# Shaping a minibinder against phosphinothricin acetyltransferase

The target, a phosphinothricin acetyltransferase from Chloroflexota: MTQPSFQLRAMTLGDIPRLQEIRPTYTSPVILALETSAAPGAALSASWRLVEVPLKTPFSKGDLYNFGPETQEEIRERLLSGKDALEWVALDGDRLAGMVDAQFMNWNHTVFIWNLMIDLDYRRHGLGRQLWDQTVRYARRSGARAVTLETQNTNLAACHFYLKMGCRLVGYHEVYYTNHWQDGEFALFFAYTL

The starting 91-residue minibinder: NKNEEKEKKAQINYGFPRLVMMFQAFLNNNGDLSDLSPEVQEQLIEVIELIKEYKSGSDGGVTEEEYKELFKLFFEFLRNFRKEKKAKAAQ

Modelled complex:
């Protein structure tokens, strides 16, 4: 059984328009829903948990969640910022298979993952762990206290991936995204303590 | 068409918080900005004022036009900031 051999390297400016080779779209037949409970009059001692909810129609993030011009410009600016960012790509031959885009945050000494994306055809081949390991190495070199990230309750695969990497779910935010609520999508925050 | 507009709105809904977070990360990572030229400092002030203006919208939403304007001005500022930092580092 042969697994792809990925070449991981620092991103170059020439890679930026090629990031569109990486298709970050996903579908999920199961999402996470928030359940909360509190005794009457005990709201400060309330508890919460996430539960898996099967969907009749799978959730789909769609093709517009991609590396369009705005995302490319954001990554370009972080790449040009120098030592305060980690911008890496993973290749299978000459094809871009994945990327990580992370930044050291001076105010709390953490490394935040803006993007860690694996192309549709390259998932479940260990590439996520390889890019994750590079991010942790960068975070240790930078003196960070933790690696942190945000994802959505609708991306169950990402949630499981980060848990498998040793992250903890450290929070949720039901109103993090602007002017939308009716789709049931909310933010989940993960952290890996160094 | 209707599907295209829904997709654009979804992009803005996810993109605007990340753009604001990117701006916050910039401020936190770059500390004292008082040594920038007056012109670049005015660009920074303009970005701040647009963020304040768009957050005060009636339903909390941001139009495509508002998002793209903020995006354009913020990245113009970042490019000019980088040019000034490089110029000072070469002295």
């Amino acid at each position: 059984m042969t697994q792809p051999s990925f070449q991981l390297r620092a991103m170059t400016l020439g890679d930026i328009p090629r990031l569109q080779e990486i298709r970050p779209t996903y579908t999920s037949p199961v999402i996470l829903a928030l359940e909360t409970s509190a005794a009457p009059g005990a709201a400060l001692s309330a508890s919460w948990r996430l539960v898996e909810v099967p969907l009749k129609t799978p959730f789909s993030k769609g093709d517009l969640y991609n590396f369009g011009p705005e995302t490319q410009e954001e990554i370009r600016e972080r790449l040009l910022s120098g030592k305060d960012a980690l911008e890496w790509v993973a290749l299978d031959g000459d094809r871009l298979a994945g990327m990580v885009d992370a930044q050291f945050m001076n105010w709390n000494h953490t490394v935040f993952i803006w993007n860690l994306m694996i192309d549709l055809d390259y998932r479940r081949h260990g590439l996520g762990r390889q890019l994750w390991d590079q991010t942790v190495r960068y975070a240790r070199r930078s003196g960070a206290r933790a690696v942190t990230l945000e994802t959505q309750n609708t991306n169950l695969a990402a949630c499981h991936f980060y848990l498998k990497m040793g992250c903890r779910l450290v929070g949720y935010h039901e109103v993090y995204y602007t002017n939308h609520w009716q789709d049931g999508e909310f933010a989940l925050f993960f952290a890996y303590t160094l | 068409n209707k599907n295209e507009e829904k997709e654009k709105k979804a992009q803005i809904n996810y993109g605007f918080p990340r753009l604001v977070m990117m701006f916050q990360a910039f401020l936190n990572n770059n500390g004292d900005l008082s040594d920038l030229s007056p012109e670049v400092q005015e660009q920074l002030i303009e970005v701040i004022e647009l963020i304040k203006e768009y957050k005060s919208g009636s339903d909390g939403g941001v139009t495509e036009e508002e998002y793209k304007e903020l995006f354009k001005l913020f990245f113009e500022f970042l490019r000019n900031f980088r040019k000034e930092k490089k110029a000072k580092a070469a002295q």

The binder's helix 1 lay across the target's strand residues Met105, Phe112 and Trp114 and reached the loop around Tyr177. Helix 3 faced an acidic target helix bearing Glu70, Glu73, Glu74 and Glu77. All structures and binding effects here were computed, not measured. Each step changed the parent, meaning the best design so far.

## The two contact helices

In step 1, L19S with R82W was predicted to hurt binding badly, and no reliable complex emerged. Leu19 in helix 1 had only grazed the target's Glu74, whereas Arg82 in helix 3 had formed a salt bridge with target Glu77 and rested on Leu80. Tryptophan cannot supply that charge, a plausible cause.

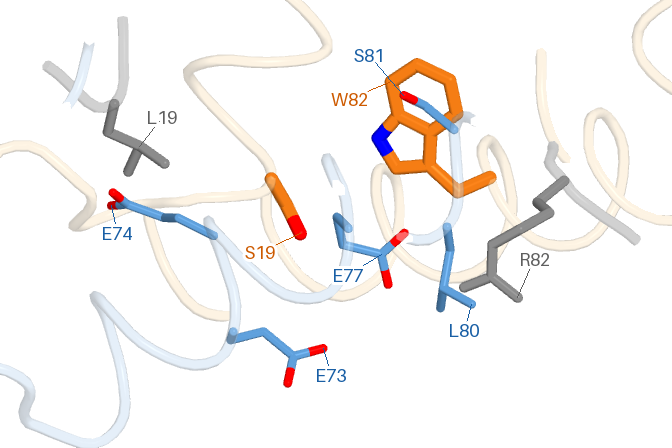
R82W and L19S overlaid on the parent's pose near target Glu74, Glu77 and Leu80, with old side chains gray, new ones orange and target residues blue. The close-ups each come from a single predicted structure, whose polar contacts are dashed; the text counts only contacts that most of the models share.

Step 2, A25T with F71H, made the binder more potent in the prediction. Thr25 kept alanine's contact with the target's Met105. His71 still lay against target Glu70 and Glu73, but added hydrogen bonds to the Glu70 backbone and to Glu74, suggesting that a polar ring suited this acidic surface. The variant became the parent.

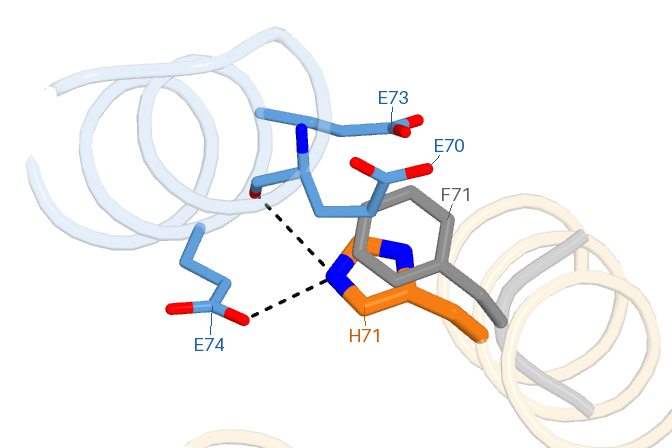
F71H beside target Glu70, Glu73 and Glu74.

In step 3, the F16L and T25E variant was modelled to bind far less tightly, with no dependable pose. Phe16 had leaned on the target's Thr178 and Thr25 on Met105. Shrinking the ring or pressing a charge against methionine could each have been costly.

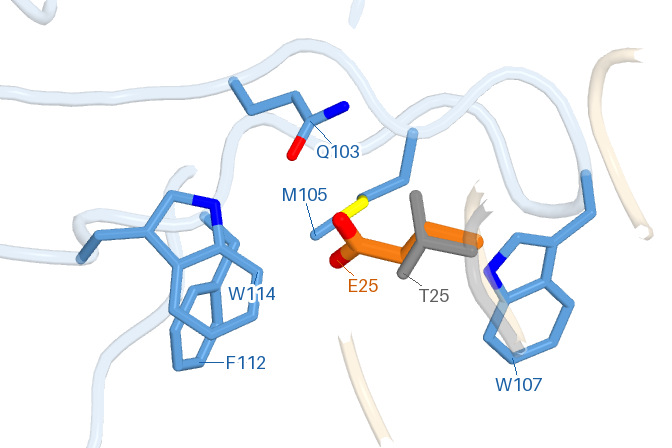
T25E overlaid on the parent's pose near target Met105, Phe112 and Trp114.

Predicted affinity after step 4, P17V with F75M, turned out higher. Val17 only brushed the target loop where proline had sat against Tyr176, Tyr177 and Thr178, while Met75 kept phenylalanine's contacts with target Glu73 and Glu74 but left Glu77. These lighter contacts did not explain the gain, though removing proline may have steadied helix 1. Both changes were kept.

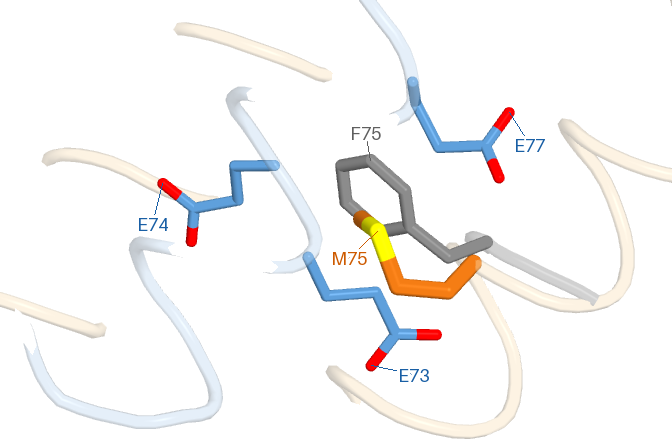
F75M facing target Glu73, Glu74 and Glu77.

Step 5, Y14K with R82E, was predicted to hurt binding severely and gave no trustworthy pose. Tyr14 had nestled among the target's Tyr65, Tyr177 and Trp181, an aromatic setting less suited to lysine. Glu82 would also have put a negative charge opposite target Glu77.

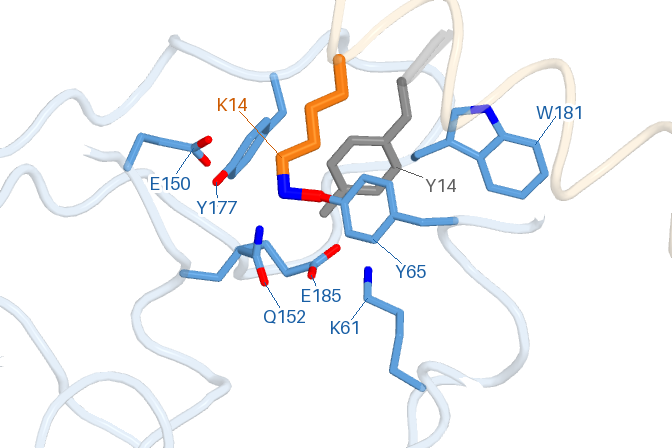
Y14K among target Tyr65, Tyr177 and Trp181.

Step 6 combined H71R, R79N and R82Y, which left the binder much less potent in the model, without a settled pose. The changes removed His71's hydrogen-bonding ring and the salt bridges from Arg79 to target Glu73 and from Arg82 to target Glu77. Arginine at 71 apparently could not compensate.

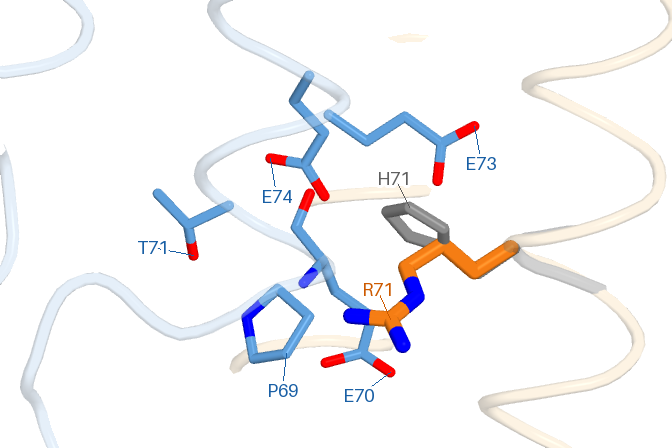
H71R overlaid on the parent's pose near target Glu70, Glu73 and Glu74.

## The target's loops and acidic helix

In step 7, the V17I, N28S and K55Q variant was computed to bind more tightly than the parent. The longer Ile17 settled against the target's Tyr177 and Thr178. Ser28 kept asparagine's contact with target Trp107 and added a hydrogen bond to its backbone. Position 55, in helix 2, made no lasting contact before or after. All three were carried forward, their separate contributions unknown.

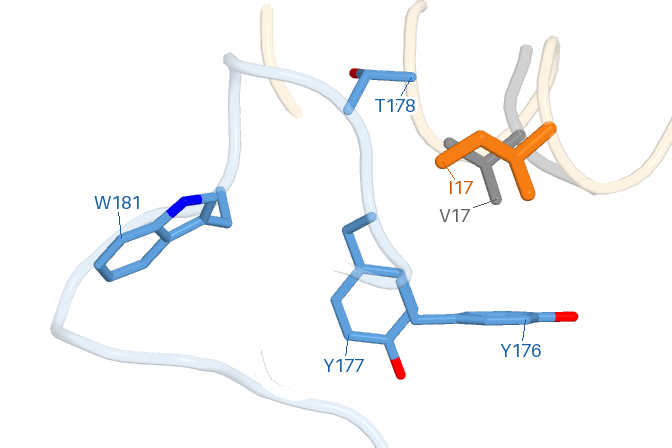
V17I beside target Tyr176, Tyr177, Thr178 and Trp181.

Modelled affinity after step 8, Q11N with M75R, came out lower. Asn11 traded glutamine's packing on the target's Tyr65 for a hydrogen bond to the Leu64 backbone. Arg75 touched target Glu73 but lost Glu74 and formed no salt bridge, so its charge seemed a poor exchange for methionine's fit.

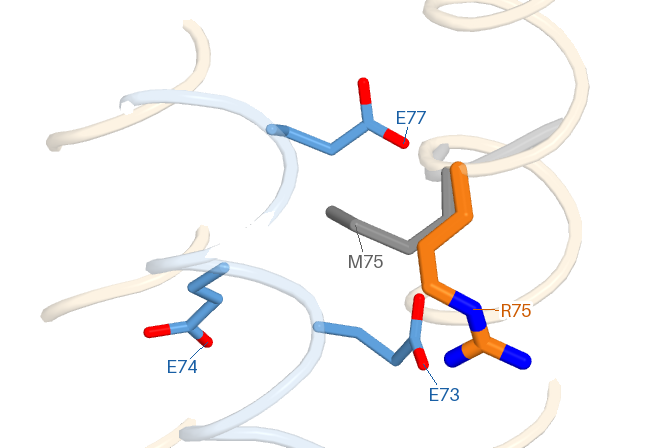
M75R facing target Glu73, Glu74 and Glu77.

Step 9, N1G with K9L, was predicted to be neutral for binding, and the parent stayed. Neither residue at position 1 held on to the target. Leu9 gave up lysine's hydrogen bond and packing with target His180, which suggested that this contact mattered little.

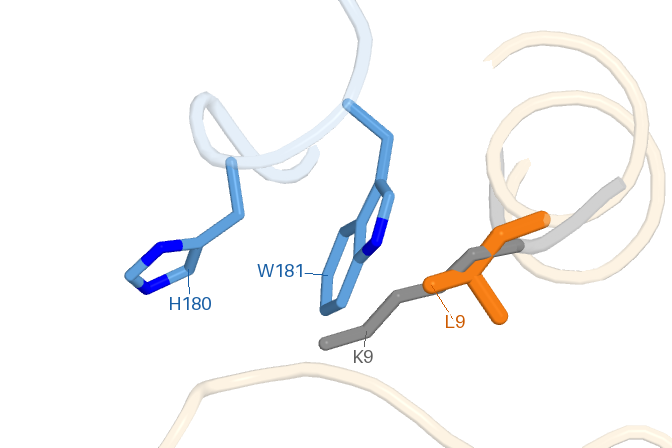
K9L near target His180 and Trp181.

Step 10, S28L with Y67R, rendered the binder less potent in the prediction. Leu28 still touched the target's Trp107 but lacked the hydroxyl to bond with its backbone. In helix 3, Arg67 replaced tyrosine's packing on target Glu70 with a salt bridge, so a new charge pair did not guarantee a gain.

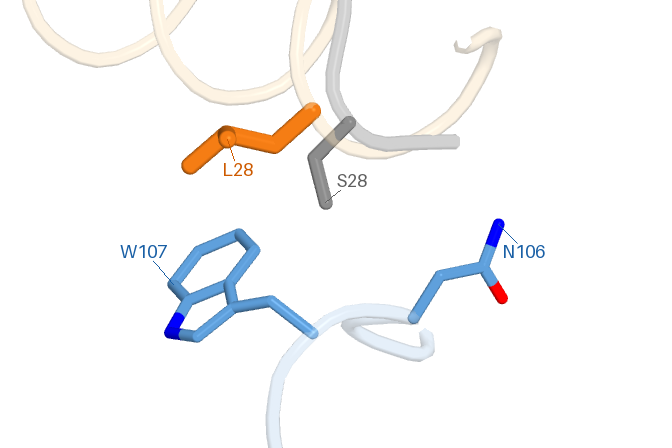
S28L beside target Asn106 and Trp107.

## Along helix 1

In step 11, the K6H, Q11L and I17S variant was expected to bind about as tightly as the parent and was not adopted. His6, like lysine, barely reached the target, while Leu11 added target Leu64 to its Tyr65 contact. Ser17 stayed against target Tyr177 and hydrogen-bonded to Thr178, perhaps making up for isoleucine's lost bulk.

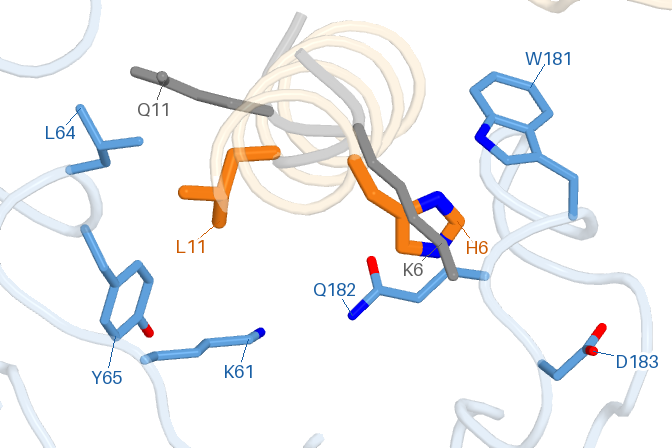
Q11L and K6H with target Leu64, Tyr65, Trp181 and Gln182.

Predicted affinity fell in step 12, with E7M and N29L. Met7 lost glutamate's contact with the target's Tyr65 and only skimmed nearby residues. Leu29 touched target Asp84 and Asn106 but could not reproduce asparagine's hydrogen bonds to the Phe104 and Asn106 backbones. Ser28 also switched its hydrogen bond from target Trp107 to Asn106. Exposed backbone here probably needed polar partners.

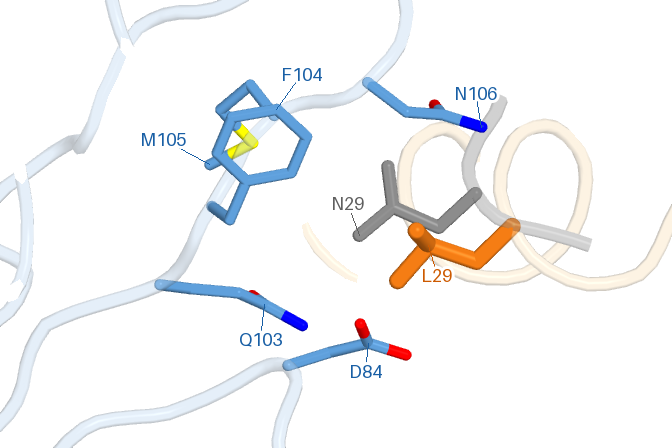
N29L among target Asp84, Phe104 and Asn106.

## Charged positions on both helices

Step 13, Q11R with H71K, was computed to hurt binding greatly. Arg11 shifted from the target's Tyr65 to Leu64. Lys71 kept the bond to target Glu70's backbone and formed a salt bridge with Glu74, but lost Glu73, while the binder's Tyr67 and Met75 also shed contacts. Histidine's shape may have mattered more than a full charge.

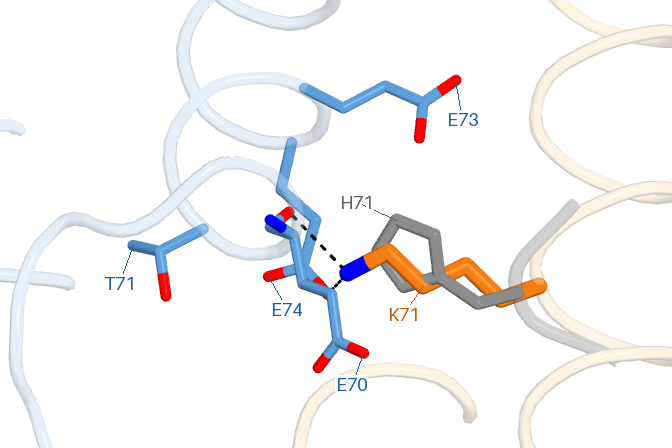
H71K beside target Glu70, Glu73 and Glu74.

Step 14, N13L with R82W, made the binder far less potent in the model. Position 13 moved from the target's His180 to Thr178. Trp82 rested on target Ser81, giving up both Leu80 and the Glu77 salt bridge, a loss that could also account for step 1.

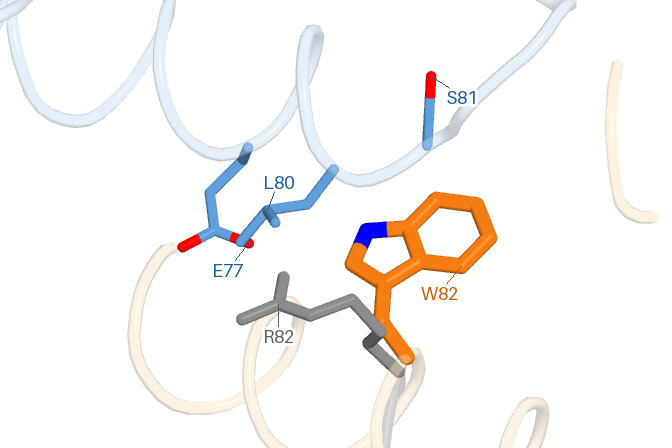
R82W near target Glu77, Leu80 and Ser81.

In step 15, the E7D and R82Y variant was predicted to bind less tightly. The shorter Asp7 left the target's Tyr65 and barely reached Leu64. Tyr82, like tryptophan, lay on target Ser81 with no salt bridge, again suggesting that a ring was a poor substitute for arginine.

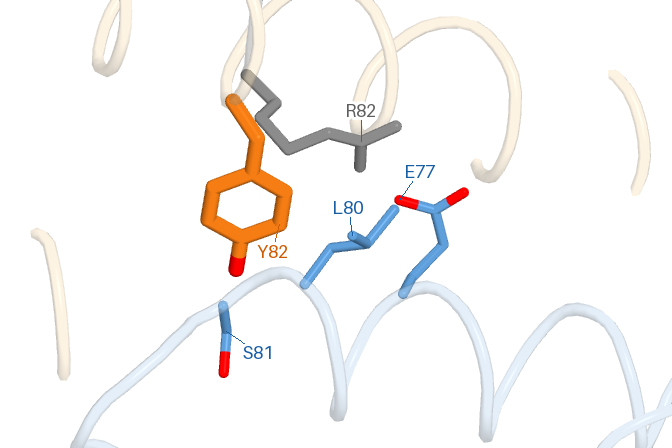
R82Y near target Glu77, Leu80 and Ser81.

Computed affinity after step 16, E7R with Q11V, was essentially unchanged, so the parent remained. Arg7 moved from the target's Tyr65 to Leu64, and Val11 touched both. That a charge reversal was tolerated suggested position 7 had no strict need for an acid.

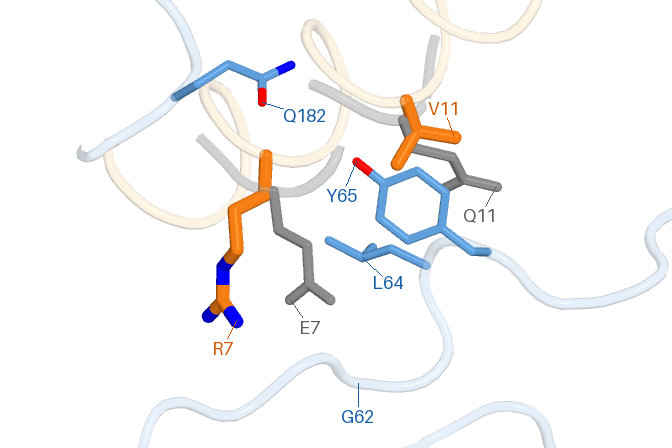
Q11V and E7R beside target Leu64 and Tyr65.

## Around the target's strands

Step 17, R18L with M75Y, was predicted to hurt binding sharply, leaving no convincing pose. Arg18 had lain against the target's Trp114 and hydrogen-bonded to its backbone, a bond leucine's side chain cannot make. Tyr75 also put a rigid ring where flexible methionine had fitted against target Glu73 and Glu74.

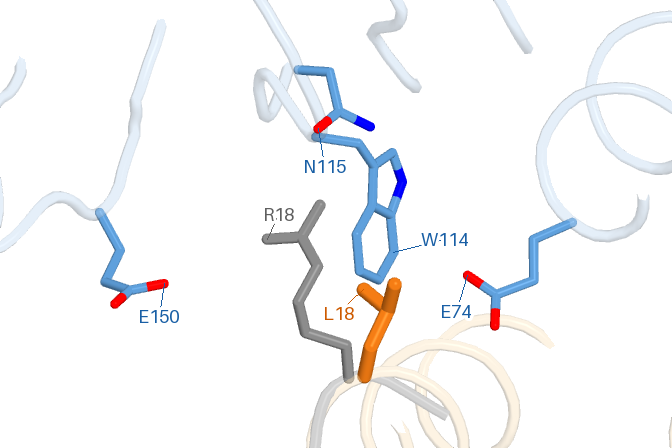
R18L overlaid on the parent's pose near target Trp114, Asn115 and Glu150.

Step 18, Q11M with T25E and R82K, left the binder much less potent in the prediction, and its placement was uncertain. Gln11 had touched the target's Tyr65. As in step 3, glutamate replaced the threonine beside target Met105, making it a suspect. Lys82 kept the positive charge, though perhaps not arginine's reach to target Glu77.

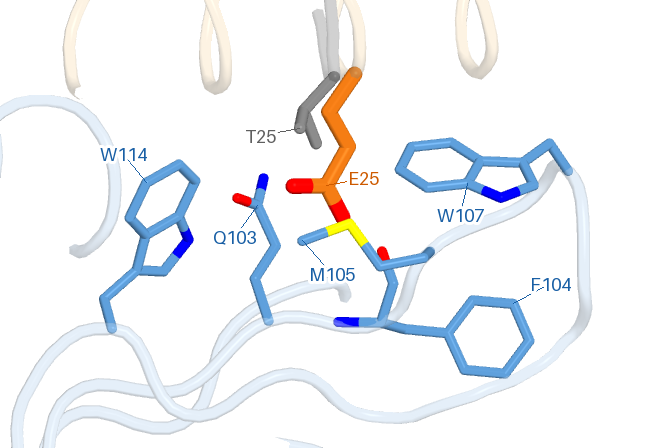
T25E overlaid on the parent's pose near target Met105, Trp107 and Trp114.

## What this target wants

The best design came from step 7 and carried P17I, A25T, N28S, K55Q, F71H and F75M. It was predicted to bind far better than the start, with a confidently modelled interface.

Its sequence: NKNEEKEKKAQINYGFIRLVMMFQTFLSNNGDLSDLSPEVQEQLIEVIELIKEYQSGSDGGVTEEEYKELHKLFMEFLRNFRKEKKAKAAQ

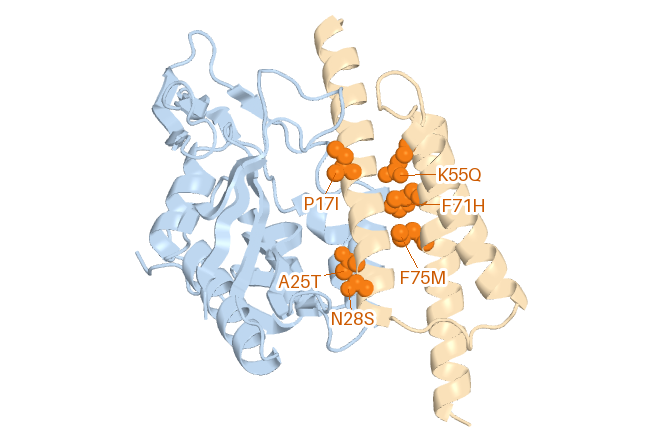
The whole final complex, with the target pale blue, the binder pale orange and side chains that differ from the start as orange spheres.

Because changes always came in groups, preferences at single positions are inferences. On helix 1, the predictions favored aromatic Tyr14 against the target's Tyr177, with Arg18 on Trp114. Met21 and Met22 also lay on that tryptophan but were never varied. Position 25 suited a small, uncharged residue beside target Met105, and polar Ser28 and Asn29 suited the backbone from target Phe104 to Trp107. Position 17 accepted isoleucine or serine, and positions 6 and 9 seemed permissive.

On helix 3, the predictions favored histidine at 71, methionine at 75, and arginines at 79 and 82 paired with the target's Glu73 and Glu77. Every variant that replaced Arg82 fared worse. The predictions also argued against glutamate at 25, leucine at 18, 28 or 29, and extra positive charge at 67, 71 or 75, however inviting the acidic helix looked.